# A helical minibinder on a SWIM-type domain-containing protein

The surface covered by this binder is the C-terminal helix of a SWIM-type domain-containing protein from Micromonospora, together with the loop leading into it. Small and aliphatic side chains line the helix, with charged groups among them.

Target: MTRPSWPGLLRDAFQATALDEDVIKDARRHRRRGLVRSVASTPGVLAGVVADGAEIRHVTWQVVPLAEAGWRDVEQEIQTSPLVMAMLLERLPPTGTPDLNATMAALVPDPADLEATCDCEDWLVPCAHALAVGLTFAESTRDDAWSLLRLRGRTHDWLVAAEASARARQLLAQLVR

Starting binder, 72 residues: MNKYVRALKRRLDADPEADPEYSAAMLRRADEALAEHGLGELTPEQEEQFEQMAEAVILAARARNRYLRSLQ

The binder lays its second and third helices along this surface. P43 and all residues numbered above 72 belong to the target, and the rest belong to the binder. All structures and effects on binding described here come from computational prediction, not from experiment. Each variant is compared with the working design, the best found up to that point.

1. The first variant combines M26W in helix 2 with Q49I in helix 3. M26 rests against R169, while Q49 only grazes Q174 and L175. With both mutations, predicted affinity rises, and this becomes the working design. W26 spans A168, R169 and L172, and I49 lies against L171, Q174 and L175. Greater burial of nonpolar surface is the likely reason, though the credit cannot be divided.

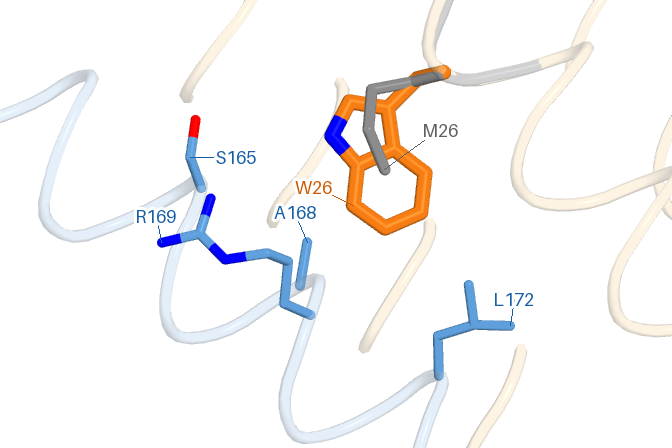
M26W beside target S165, A168, R169 and L172, with the old binder overlaid on the new pose (old side chain gray, new orange, target residues blue). Only one of the repeated predictions is pictured each time, with dashes for its possible hydrogen bonds; the discussion ignores those that don't recur across predictions.

2. R66Y and Y67F alter the far end of helix 3. R66 forms a salt bridge with D157, and Y67 lies across R154, T155, D157 and W158 while hydrogen bonding to the G153 backbone. The pair likely leaves complex formation unaffected and is not kept. Both polar bonds disappear but the packing survives, suggesting that the ring at 67 matters more than its hydroxyl.

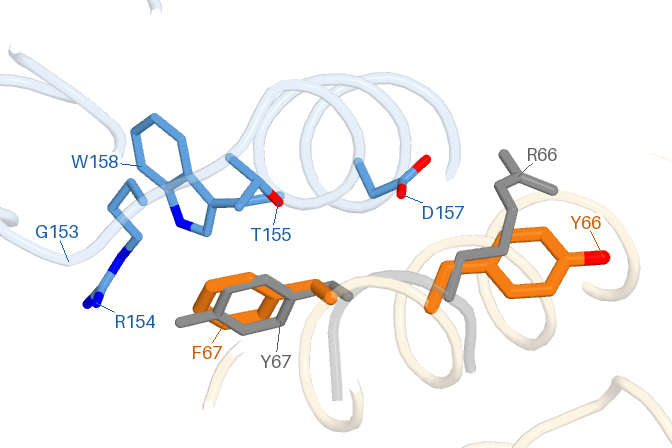
Y67F and R66Y with target G153, R154, T155, D157 and W158.

3. L42S replaces a loop leucine that brushes L175, and L71F a helix 3 leucine that meets target P43. The modelled interface is about as stable as before, so the working design stands. F71 still meets P43, whereas S42 has no lasting partner, and L34 and L39 lose contacts with L175 and V176. These peripheral contacts appear to count for little.

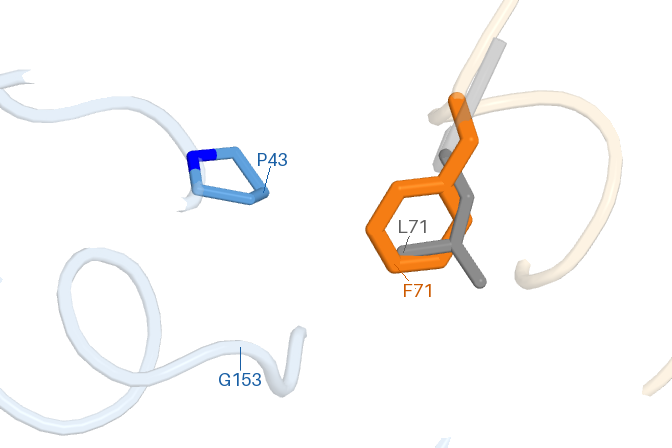
L71F near target P43 and G153.

4. I49L and A56G fall in helix 3, where I49 touches L171, Q174 and L175, and A56 touches A168. When they enter the working design, predicted binding holds steady, and neither is retained. L49 gives up L171, and G56 only skims A164 and A168. Slightly looser packing here seems tolerable.

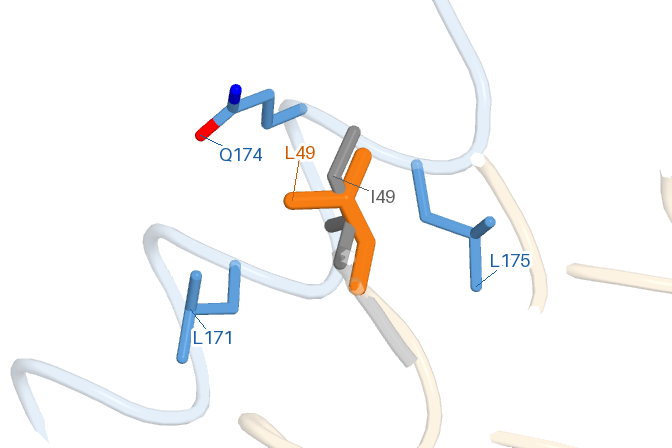
I49L beside target L171, Q174 and L175.

5. L39Y changes a loop residue resting on V176, and R64H a helix 3 residue that scarcely reaches A161. Predicted affinity falls, and the variant is dropped. Y39 keeps V176 and adds a hydrogen bond to the R177 backbone, while H64 remains marginal. Elsewhere, H37 bonds to the V176 backbone and W26 trades L172 for S165. The contacts do not explain the decline, which comes despite extra hydrogen bonds.

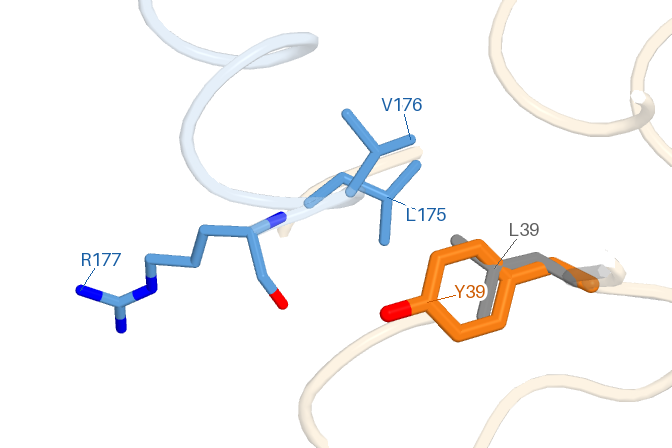
L39Y with target L175, V176 and R177, the old binder overlaid on the new pose.

6. Y22S removes a helix 2 tyrosine hydrogen bonded to S165, and R66N removes the arginine paired with D157. Together they likely have little effect on complex formation and are set aside. S22 has no persistent contact, N66 touches D157 without a salt bridge, and W26 again moves from L172 to S165. Neither polar bond seems essential, perhaps because water competes well at these edges.

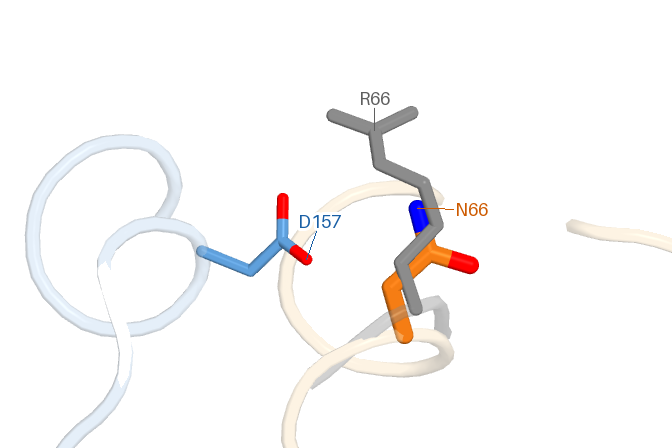
R66N beside target D157.

7. L39D puts a carboxylate in place of the leucine on V176, and R66M substitutes for the salt-bridging arginine. The computed interface is plausibly as stable as before, and the working design is unchanged. D39 loses touch with the target, M66 stays against D157, and Q52 gains a hydrogen bond to R167. Position 39 apparently need not be hydrophobic.

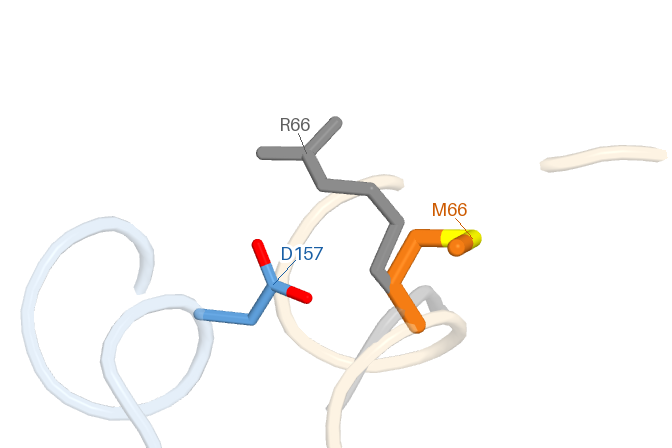
R66M beside target D157.

8. L39R revisits the loop contact with V176, while F50L shrinks a helix 3 residue lying on L175. Predicted binding stays level, and the pair is not adopted. R39 retains V176 and hydrogen bonds to the backbone of L175 and R177, and L50 still meets L175. Leucine seems an adequate substitute for the ring, and new bonds at the target's terminus again bring no evident gain.

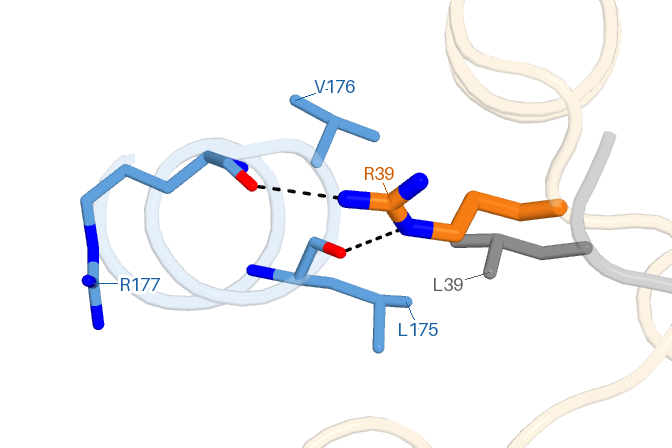
L39R with target L175, V176 and R177.

9. R29A truncates a helix 2 arginine that leans on L172, close to the like-charged R169. L59F enlarges a helix 3 residue touching V160 and A164. Affinity is predicted to fall, and both are discarded. A29 makes no steady contact, while F59 keeps the partners of the leucine. Lost packing at 29 or an awkward ring at 59 could outweigh the relief of charge repulsion.

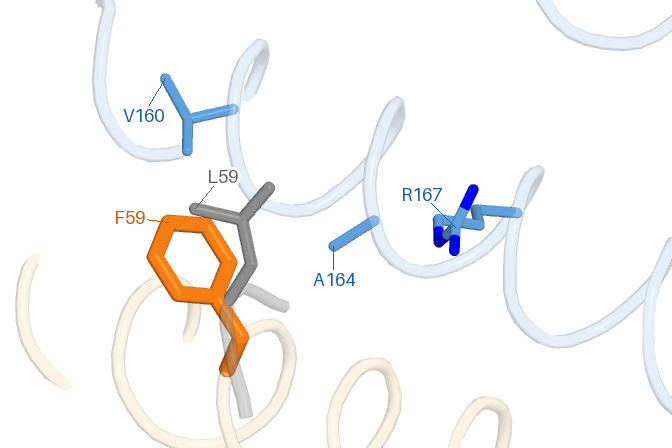
L59F with target V160, A164 and R167.

10. A33L enlarges the helix 2 alanine facing L172, and L59M alters the contact with V160 and A164. The mutations likely make no difference to complex formation and are not carried forward. L33 meets L172 as R29 loses it, and M59 keeps only A164. The larger residue at 33 may simply exchange one contact for another.

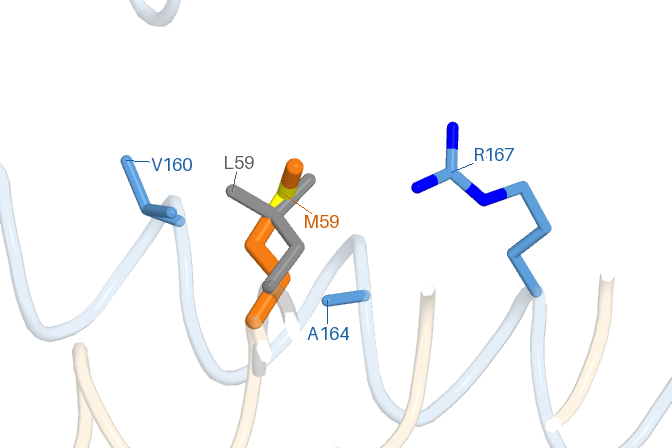
L59M with target V160, A164 and R167.

11. L59V shortens the same leucine over V160 and A164, and R66K changes the partner of D157. Modelled stability is much the same, leaving the working design in place. V59 touches only A164, K66 touches D157 without a salt bridge, and L42 settles onto L175. As with methionine, the contact between position 59 and V160 looks dispensable.

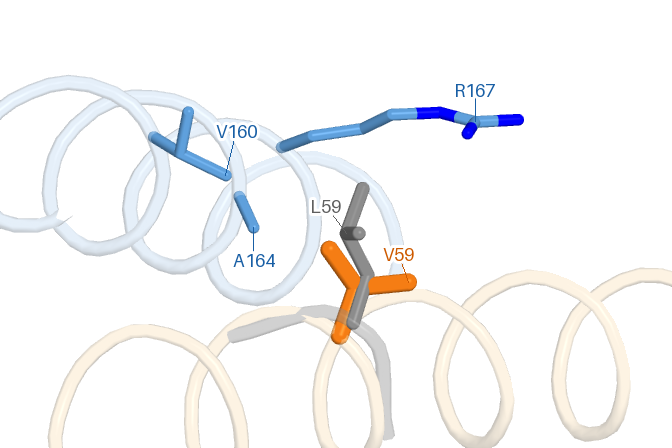
L59V with target V160, A164 and R167.

12. H37N acts on a helix 2 residue against V176, and Q52E on a helix 3 residue against L171. Predicted binding holds steady, and neither is kept. Both packing contacts persist, and E52 adds a salt bridge to R167, which A56 now also touches. The cost of stripping water from the charges may cancel their attraction.

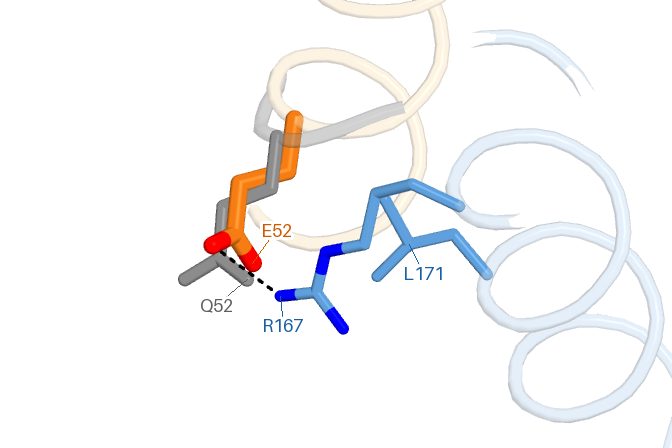
Q52E with target R167 and L171.

13. Y22L removes the hydroxyl bonded to S165, and R29V removes the arginine that touches L172 near R169. Expected affinity is about the same, so the working design stays. L22 and V29 only graze S165 and L172 respectively, and W26 shifts from L172 to S165. Relief from repulsion may be offset by thinner packing.

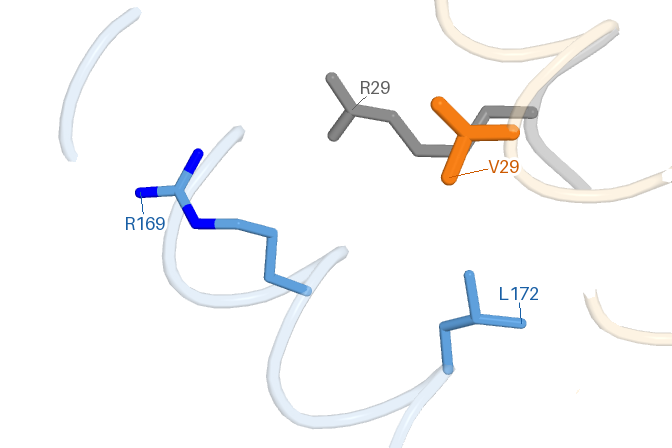
R29V with target R169 and L172.

14. R29E reverses the charge of the residue beside R169 and L172. Y67F removes the hydroxyl bonded to G153 from the ring covering R154, T155, D157 and W158. The pair likely favors complex formation and joins the working design. E29 forms a salt bridge with R169, F67 preserves the ring's packing, and Y22 and L39 gain packing on S165 and L175. Since Y67F brought no gain in variant 2, turning repulsion into attraction is the probable cause, although R29E is never tested alone.

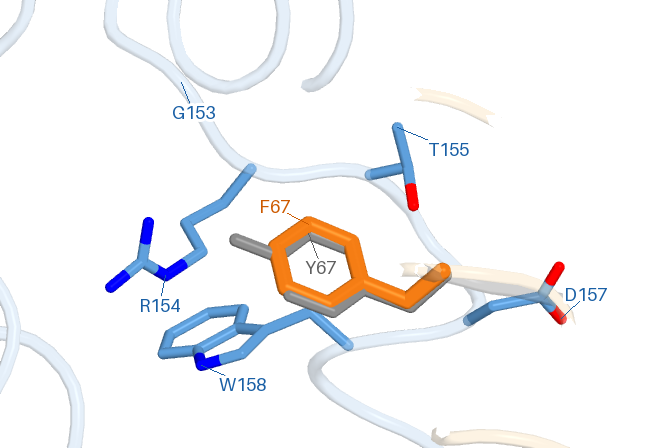
Y67F with target G153, R154, T155, D157 and W158.

15. R66Y replaces the arginine paired with D157, and F67V replaces the ring across R154, T155, D157 and W158. The modelled interface is far less stable, and the variant is rejected. Y66 merely touches D157, and V67 reaches only D157 and W158. Y22 also loses its packing on S165, and L71 leaves P43. Because R66Y was tolerated beside F67 in variant 2, loss of the ring is the stronger suspect.

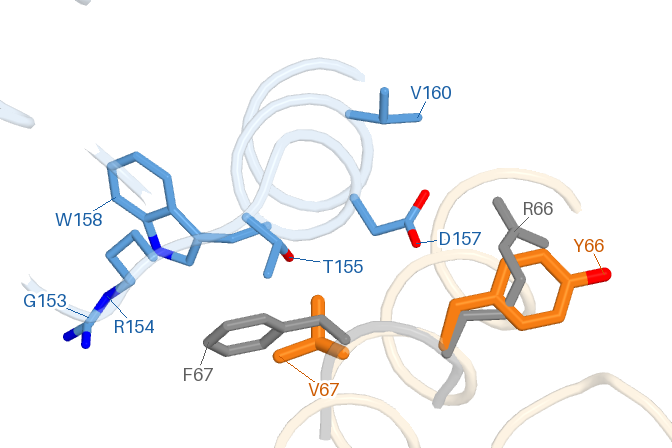
F67V and R66Y with target G153, R154, T155, D157, W158 and V160.

16. F50K places a charge where a phenylalanine rests on L175, and F67V again replaces the ring spanning R154, T155, D157 and W158. Predicted binding declines, and neither is retained. V67 again misses R154 and T155, K50 hardly reaches L175, and packing by A33, L34 and L39 is lost or rearranged. The repeated decline with valine points to a need for broad coverage at 67, though the lysine may contribute.

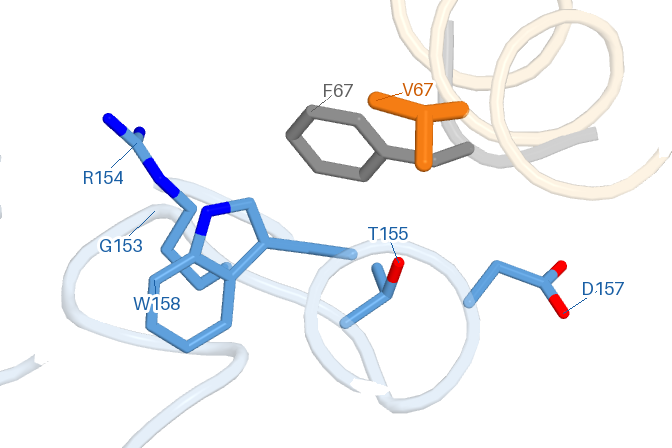
F67V with target G153, R154, T155, D157 and W158.

17. Y22I replaces the tyrosine that rests on and bonds to S165, and R66G deletes the side chain paired with D157. Predicted affinity falls sharply, and the variant is dropped. I22 has no stable contact, and G66 makes a backbone hydrogen bond with T155. F67 loses T155, L39 loses L175, and W26 moves from L172 to S165. Other substitutions at both positions were tolerated in the earlier working design, so glycine may be loosening the helix that presents F67, but isoleucine cannot be excluded as a cause.

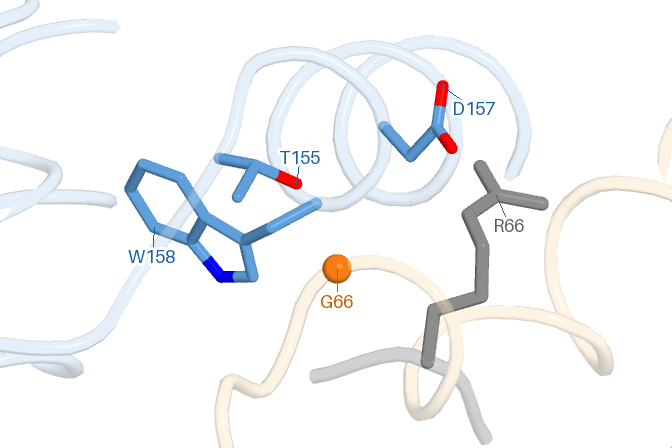
R66G with target T155, D157 and W158, the old binder overlaid on the new pose.

The best design overall is variant 14, carrying M26W, R29E, Q49I and Y67F. Its interface is modelled with confidence, and it is predicted to bind far better than the starting binder.

Final binder: MNKYVRALKRRLDADPEADPEYSAAWLREADEALAEHGLGELTPEQEEIFEQMAEAVILAARARNRFLRSLQ

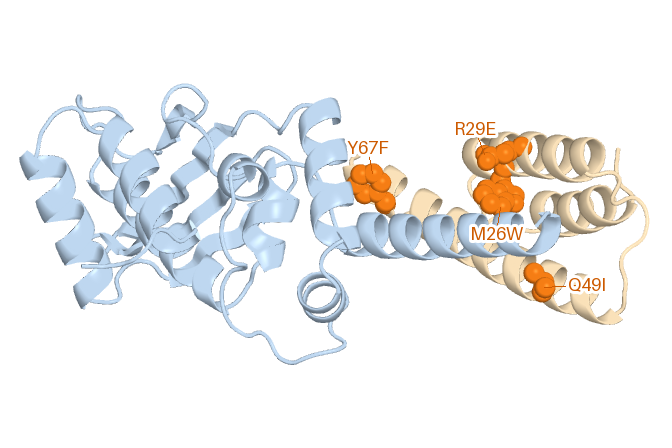
The final complex, with the target pale blue, the binder pale orange and the side chains that differ from the start as orange spheres.

On this target, the predictions favor broad nonpolar coverage of A168, L171, L172 and L175, supplied by binder W26 and I49 alongside M53 and a hydrophobic residue at 50. They favor an acidic residue at 29 opposite R169, and an aromatic ring at 67 across R154, T155, D157 and W158. Small residues at 56, 60 and 63 lie close against the target helix throughout, and position 59 accepts several aliphatic side chains. Added polar bonds to R167 or the target's terminus show no net predicted benefit, and the salt bridge to D157 appears replaceable.

The predictions argue most consistently against valine at 67. With less certainty, since each is seen only in combination, they disfavor glycine at 66 with isoleucine at 22, lysine at 50, phenylalanine at 59 with alanine at 29, and tyrosine at 39 with histidine at 64.